Q: What is the starting point, and how does it sit?

Target, the Bacillota control of competence regulator ComK (YlbF/YmcA-like), possibly a single domain: MGLFSKKKKEKIDFDAVFKEQYKSINQLMMQANDELDFVIKESLLKVVVEKYDELLMLIDQGAQFDKAHFQSLKESAVHQLESVHQINQDC

Starting design, a 94-residue minibinder: NEEEEESEEERKRRLKKKMIRALKIIIKKLRKESDSKEKDELLDIIEEAIEEAEDAKDFRKIEALVEKLKEIDDSDFDIDFLISIVRLLVRVLQ

The two are predicted to dock like this:
Amino acid sequence: MGLFSKKKKEKIDFDAVFKEQYKSINQLMMQANDELDFVIKESLLKVVVEKYDELLMLIDQGAQFDKAHFQSLKESAVHQLESVHQINQDC
Amino acid sequence: NEEEEESEEERKRRLKKKMIRALKIIIKKLRKESDSKEKDELLDIIEEAIEEAEDAKDFRKIEALVEKLKEIDDSDFDIDFLISIVRLLVRVLQ
């Protein structure tokens, strides 16, 4: 029948790396959501935004995910970071 | 060892004040970006409930009202953020 191709083993599995990175992002977001100290929450959200930038680069490199969707998720995290930053400025 | 970081009750009181201020900042932002009279009316009710909750020490009413905001616009990131802060506030004040 059909052989499943397999040149896949010689390349980085960008889909697997993407999924692992997205799990890390979600764990950090859960951490940030539970954080009582808004200064620490801001630091966690900065890392989340940086990891979203890396996640989007994985799509550019070959991960087969919808870039527009994950860009929208990054914008949500950026928006939350800006709000936390503003809260920290007012104190 | 730090200087006197005083009692946990003082810390909770400071966290409560900061979270309430944060709620007011987020509500102001939501109102500025609001495109719905239904959202504006609910935000008015939530702001009033925040002032009641400062005295009554019961934030469960606010949690229910913010969940109604989510029903109106379940894609708004600031509503999700607001919910997360209300939940933290309820947890801190138990």

A: The binder lays helices 1 and 4 against the target's L36 and F38 and a helical stretch running from S76 toward C91. The contact is largely hydrophobic, with scattered hydrogen bonds. All structures and outcomes here are computed, and none is measured in an experiment.

Q: What about the binder mutant K18L/I25G/L88F? K18 touches the target's F38 and C91 and hydrogen-bonds to its N88. I25 meets target I87 and D90, and L88 meets target D34 and L36.

A: It is a large predicted loss, with no reliable placement on the target. Glycine may weaken helix 1 and phenylalanine may crowd its site, but the effects cannot be separated.

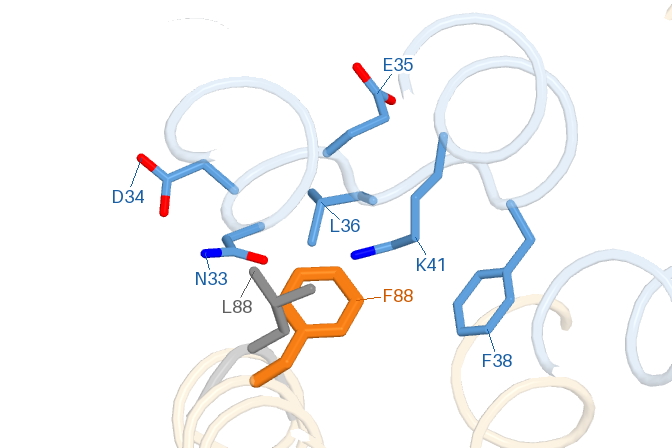
L88F laid onto the earlier pose near target D34, L36 and F38, with the old side chain gray, the new one orange and target residues blue. Dashes in these pictures mark polar contacts in a single prediction; the text follows the consensus of the predictions, so the two can differ.

Q: And L15F/A22P/F81M? L15 rests on target L36, A22 on target F38 and I87, and F81 on target Q80, S83, V84 and I87.

A: The calculation strongly disfavors it, and the binding mode becomes uncertain. Proline is a natural suspect, since it interrupts backbone hydrogen bonding within helix 1.

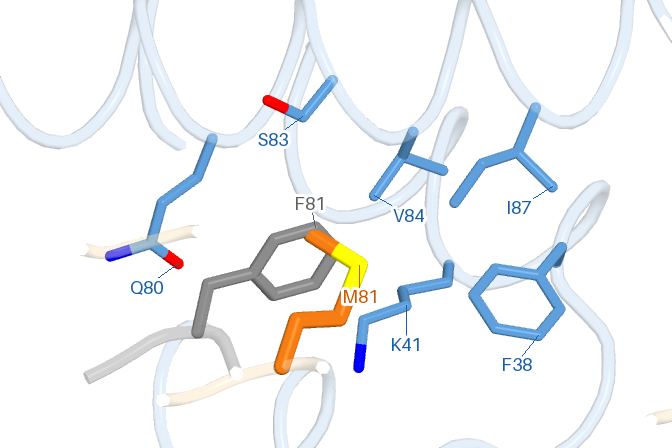
F81M near target Q80, S83, V84 and I87.

Q: K18W/E33L/F81H changes K18 and F81 again, plus binder E33, which has no lasting target contact. How does it fare?

A: A large predicted loss follows, without a trustworthy pose. Tryptophan may be too bulky, or histidine too polar beside target V84 and I87.

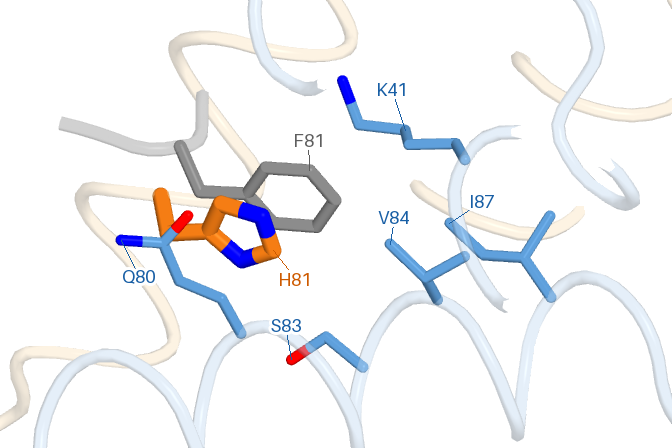
F81H beside target S83, V84 and I87.

Q: A22R/I25R/F81R replaces three residues that all touch target I87. What happens?

A: It is heavily disfavored by the calculation, and no dependable complex emerges. Long, charged side chains are probably hard to bury against this hydrophobic surface.

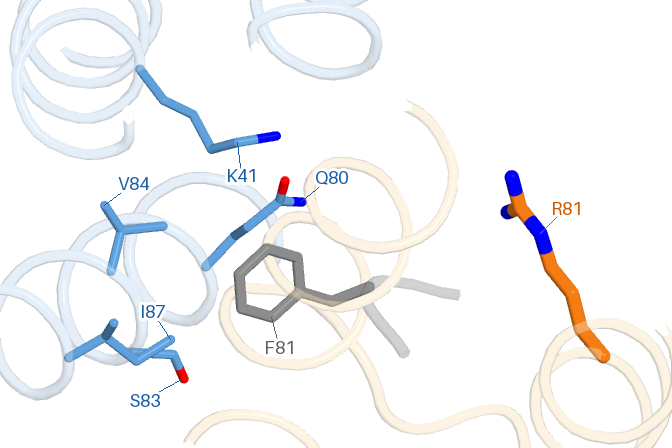
F81R laid onto the earlier pose near target Q80, V84 and I87.

Q: What of L15A/D78R/F81L? L15 and F81 have their starting contacts, and D78 just grazes target H79 and S83.

A: That is a predicted loss. A15 still reaches target L36, R78 only brushes target S83, and L81 keeps target S83 and V84 but not Q80 or I87. Binder K29 also loses its hydrogen bond to target S83, so the cost may be spread over several sites.

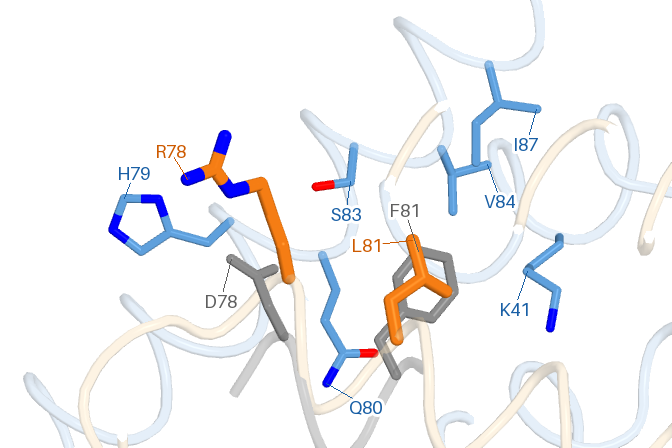
F81L and D78R near target H79, Q80, S83 and V84.

Q: And F77L/L88F/R91E? F77 lies on target S76, L88 on target D34 and L36, and R91 hydrogen-bonds to the backbone of that D34.

A: The predicted loss is large, and the placement is unreliable. Glutamate cannot donate arginine's hydrogen bond and may repel the aspartate, though L88F could also contribute.

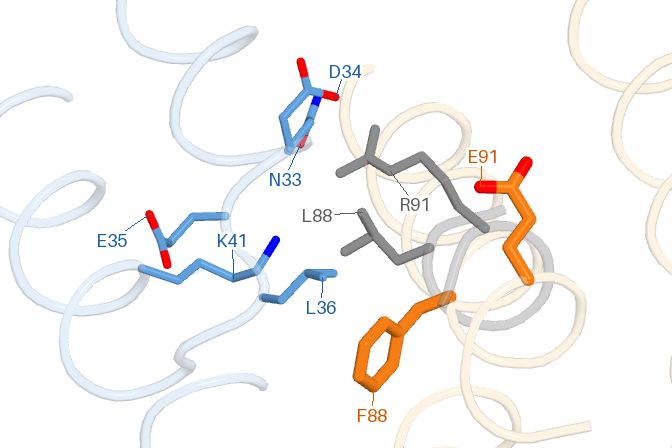
L88F and R91E near target N33, D34 and L36.

Q: How about K18F/F77P/I85T? K18 and I85 both touch target F38, and F77 touches target S76.

A: The prediction is essentially unchanged, though the binder shifts. F18 meets target F38 and I87, T85 retains target F38, and P77 skims target S76 and Q80. Binder R21 and I25 add contacts along the target helix, while L15, M19 and A22 give up contacts around target L36 and F38. These changes may cancel.

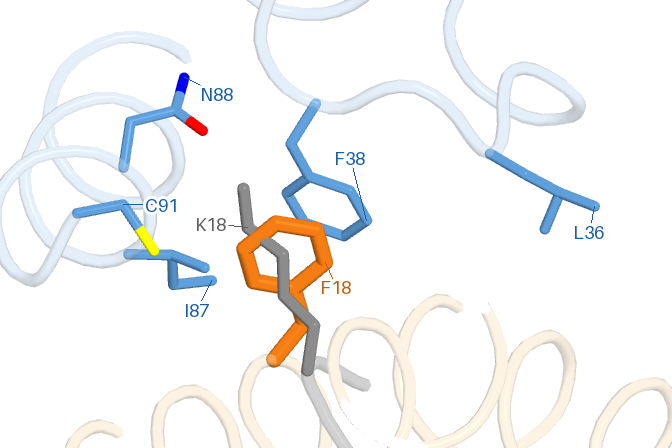
K18F near target F38, I87, N88 and C91.

Q: What does K18F/M19F do? K18 sits by target F38, N88 and C91, and M19 covers target L36 and F38.

A: It brings a large predicted gain and becomes the running best. F18 lies against target F38, I87 and C91, and F19 against target L36 and F38. Neighboring rings probably cover this hydrophobic patch well enough to outweigh the lost hydrogen bond and some contacts shed by binder L15, A22 and I25. Neither mutation is tested alone, so they share the credit.

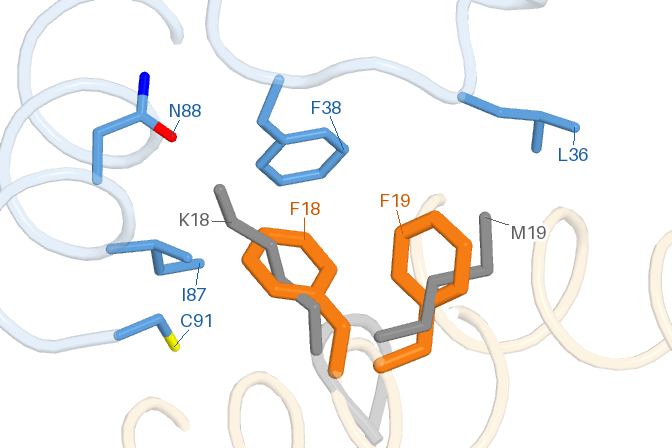
K18F and M19F near target L36, F38, I87 and C91.

Q: On that background, what about A22Y/L88N? A22 now touches target I87, and L88 touches target D34, L36 and F38.

A: The calculation disfavors it by a wide margin. Y22 reaches target F38, S83, V84 and I87, and N88 touches target L36 and hydrogen-bonds to the backbone of target N33. However, the pose moves and binder F81 leaves target S83 and V84. Tyrosine may wedge the surfaces apart, while asparagine offers less hydrophobic cover.

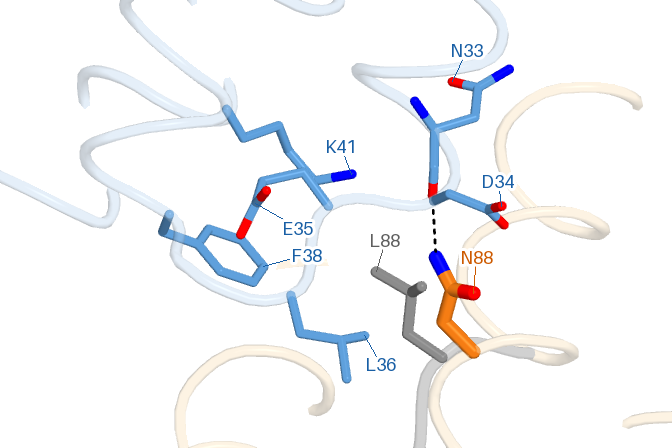
L88N near target N33, D34, L36 and F38.

Q: And L15G/R91Q? L15 only brushes target L36, while R91 holds target D34 through a salt bridge and a backbone hydrogen bond.

A: This gives a large predicted loss. Neither new residue keeps a stable target contact. Shorter, uncharged glutamine probably cannot anchor the aspartate, and glycine may also loosen helix 1.

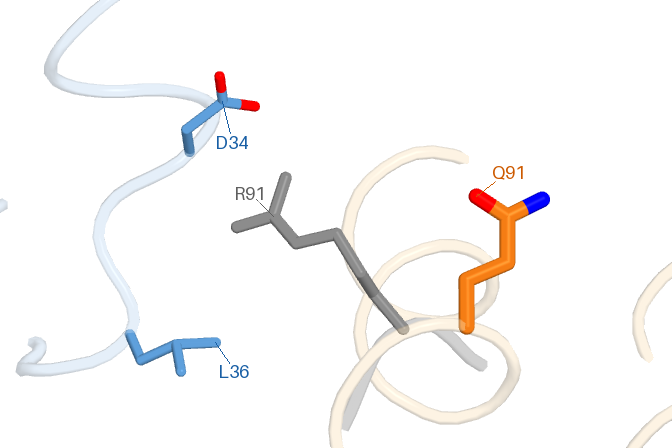
R91Q near target D34 and L36.

Q: What about L15M/A22G/F77Y? L15 grazes target L36, A22 meets target I87, and F77 lies over target S76 and H79.

A: It is disfavored by the calculation. M15 stays marginal, G22 hardly reaches target I87, and Y77 contacts target L73 and S76. Binder K29 gains a salt bridge to target E82, but D78 loses its hydrogen bond to target H79 and F81 leaves target I87. Thinner cover on that isoleucine may be the cost.

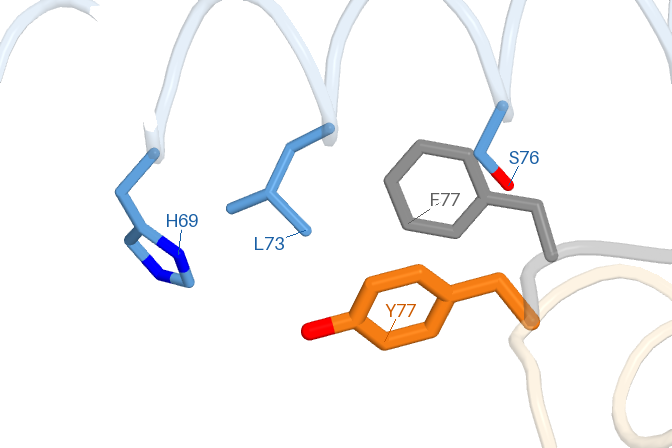
F77Y near target H69, L73 and S76, with the old binder laid onto the new pose.

Q: How does F18I/D78F/L88R fare? F18 spans target F38, I87 and C91, D78 hydrogen-bonds to target H79, and L88 covers target D34, L36 and F38.

A: The outcome is a large predicted loss, with no credible pose. Removing a ring, removing a hydrogen bond and placing charge against hydrophobic residues could each contribute.

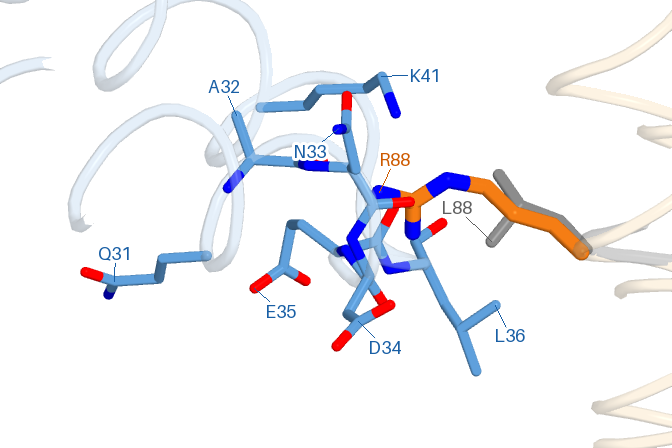
L88R laid onto the earlier pose near target N33, D34, L36 and K41.

Q: And F18L/F19W/R91A? It replaces both rings on target F38 and the arginine paired with target D34.

A: The calculation strongly disfavors this mutant. W19 keeps target L36 and F38 and adds a hydrogen bond to the L36 backbone, but L18 scarcely reaches F38 and A91 has no lasting contact. What is lost at binder positions 18 and 91 probably outweighs anything tryptophan offers.

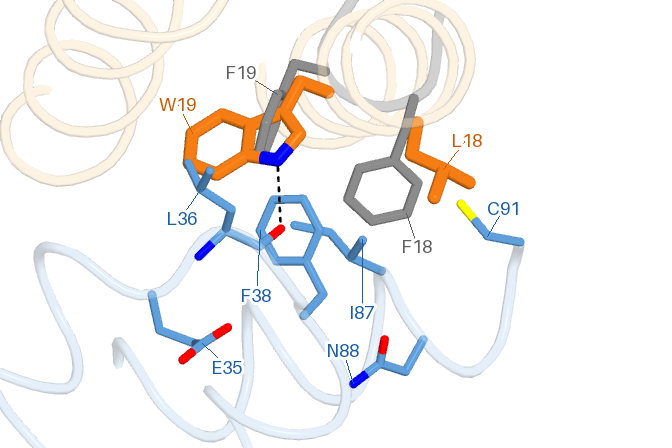
F19W and F18L near target L36, F38, I87 and C91.

Q: What about F77P/F81L/S84N? F77 touches target S76 and H79, F81 touches target S83, V84 and I87, and S84 has no stable partner.

A: It is a predicted gain and the new running best. P77 keeps target S76 and H79, and L81 meets target Q80, S83 and V84. N84 hydrogen-bonds to target K41 and the backbone of target N33, while binder K29 and D78 gain hydrogen bonds to target Q86 and S83, respectively. The smaller side chains may let helix 4 settle where these bonds can form. F77P and F81L brought no gain in their earlier combinations, so context seems to matter.

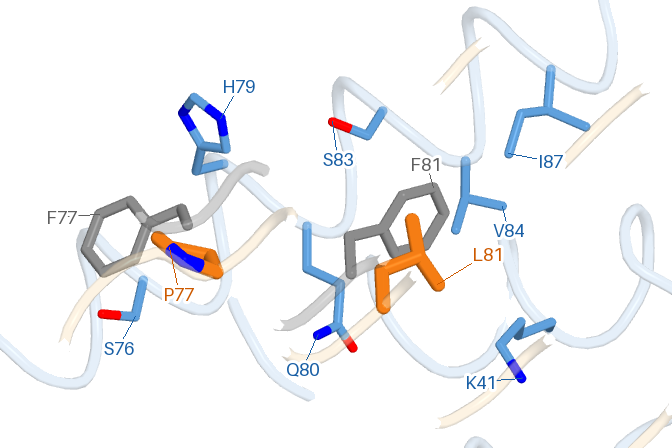
F81L and F77P near target S76, H79, Q80, S83 and V84.

Q: From there, what does F19Y/K29Y do? F19 covers target L36 and F38, and K29 hydrogen-bonds to target Q86.

A: A predicted loss results. Y19 keeps target F38 but trades its packing against target L36 for a backbone hydrogen bond there. Y29 touches target Q86 without bonding, and binder L88 leaves target D34. The new bond apparently does not repay these losses.

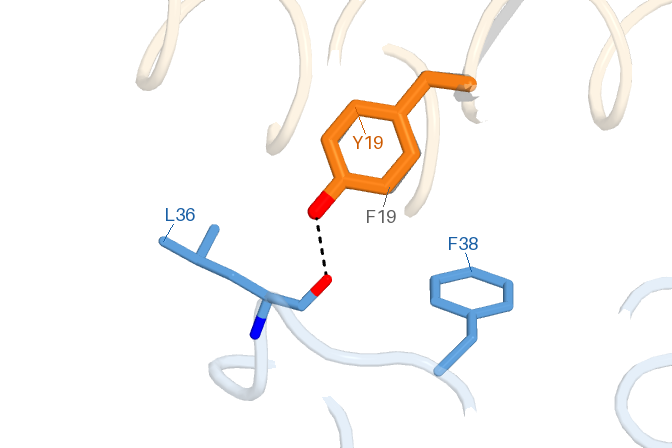
F19Y beside target L36 and F38.

Q: And N1S/L30I/I50L, in a loop, helix 1 and helix 2? None of these residues has a lasting target contact.

A: The calculation is about neutral. The replacements also stay off the target, as might be expected of conservative changes outside the interface.

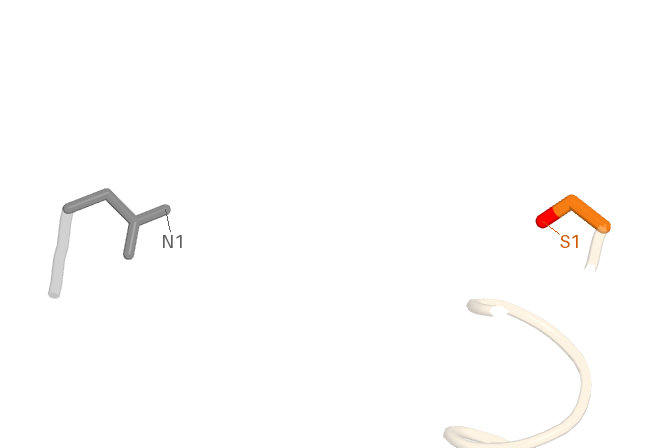
N1S with the old binder laid onto the new pose, and no target residue close enough to be drawn.

Q: P77F/L81F restores two starting residues while keeping binder N84. P77 touches target S76 and H79, and L81 touches target Q80, S83 and V84. What follows?

A: The predicted loss is large. F77 adds target E75 and F81 trades target Q80 for I87, but the hydrogen bonds from binder K29 to target Q86 and binder D78 to target S83 vanish. S84N therefore does not explain the earlier gain alone. The smaller pair matters here, perhaps by allowing a closer fit.

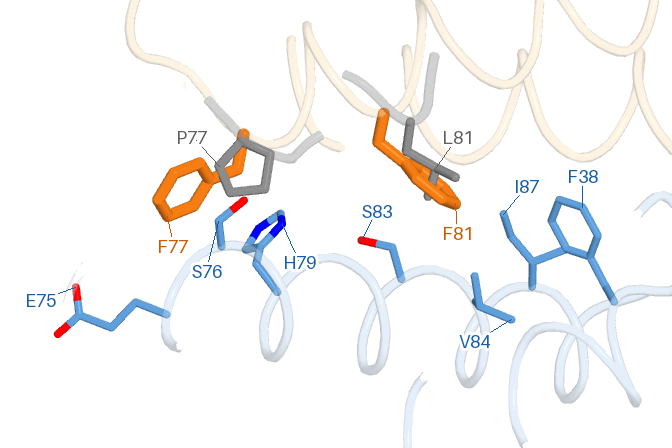
L81F and P77F near target E75, S76, H79, V84 and I87.

Q: What about K29N/D76N/R87K? K29 hydrogen-bonds to target Q86, while binder D76 and R87 lack stable contacts.

A: There is no appreciable predicted change. N29 preserves the hydrogen bond and the other two remain unengaged, though binder L81 loses target Q80. Position 29 seems not to require a charge.

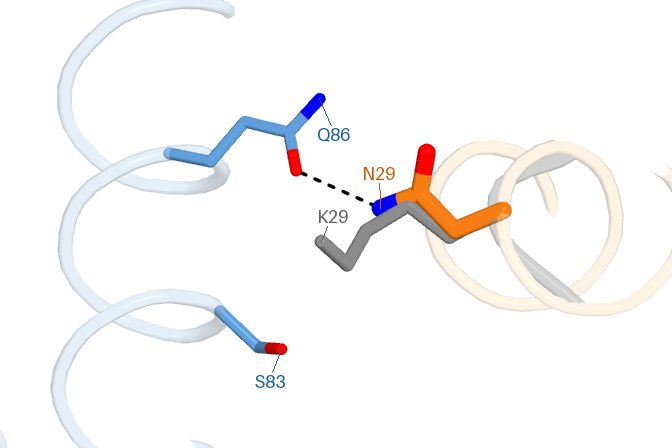
K29N near target S83 and Q86.

Q: And I26Y/K29N? I26 rests against target I87, and K29 bonds to target Q86.

A: The calculation disfavors it. Y26 contacts target S83 instead of I87, and N29 now only skims target Q86, although binder I25 picks up target D90. Since K29N was tolerated before, the bulky tyrosine is the likelier cause.

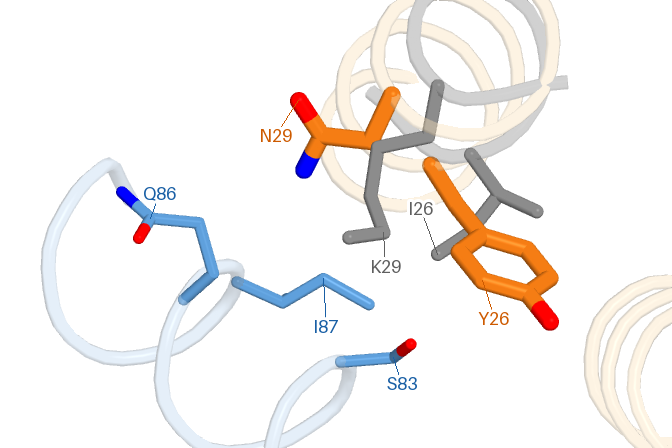
I26Y and K29N near target S83, Q86 and I87.

Q: Which design is best overall?

A: The one carrying K18F/M19F/F77P/F81L/S84N, a large predicted gain over the start with a confidently modelled interface.

Final design: NEEEEESEEERKRRLKKFFIRALKIIIKKLRKESDSKEKDELLDIIEEAIEEAEDAKDFRKIEALVEKLKEIDDSDPDIDLLINIVRLLVRVLQ

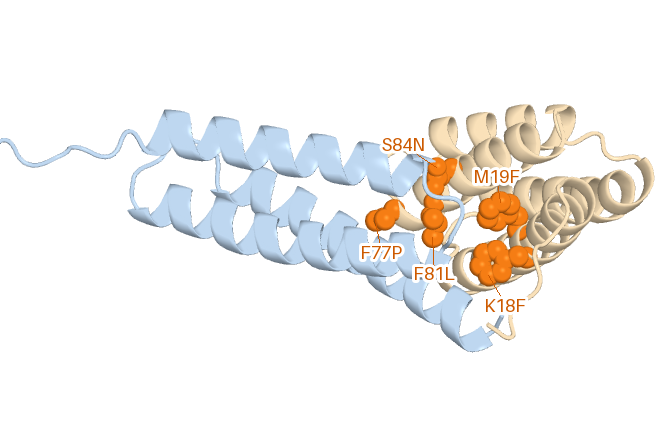
The whole final complex, with the target pale blue, the binder pale orange and side chains that differ from the start as orange spheres.

Q: What does this target want from a binder?

A: The predictions favor hydrophobic cover over target L36, F38, I87 and C91. Phenylalanines at binder positions 18 and 19 supply it, supported by a small A22 and aliphatic I25, I26, I85, L88 and V92. On helix 4, they favor compact P77 and L81 together, alongside N84 bonding to target N33 and K41.

Polar partners complete the favored interface: binder R91 with target D34, binder D78 with target H79 and S83, and lysine or asparagine at binder position 29 with target Q86.

They disfavor mutants that put charge into the hydrophobic patch, place glycine or proline within helix 1, add bulk at binder positions 22 or 26, or replace binder F18, L88 or R91. Most of those mutations come in combinations, so their individual costs remain inferences.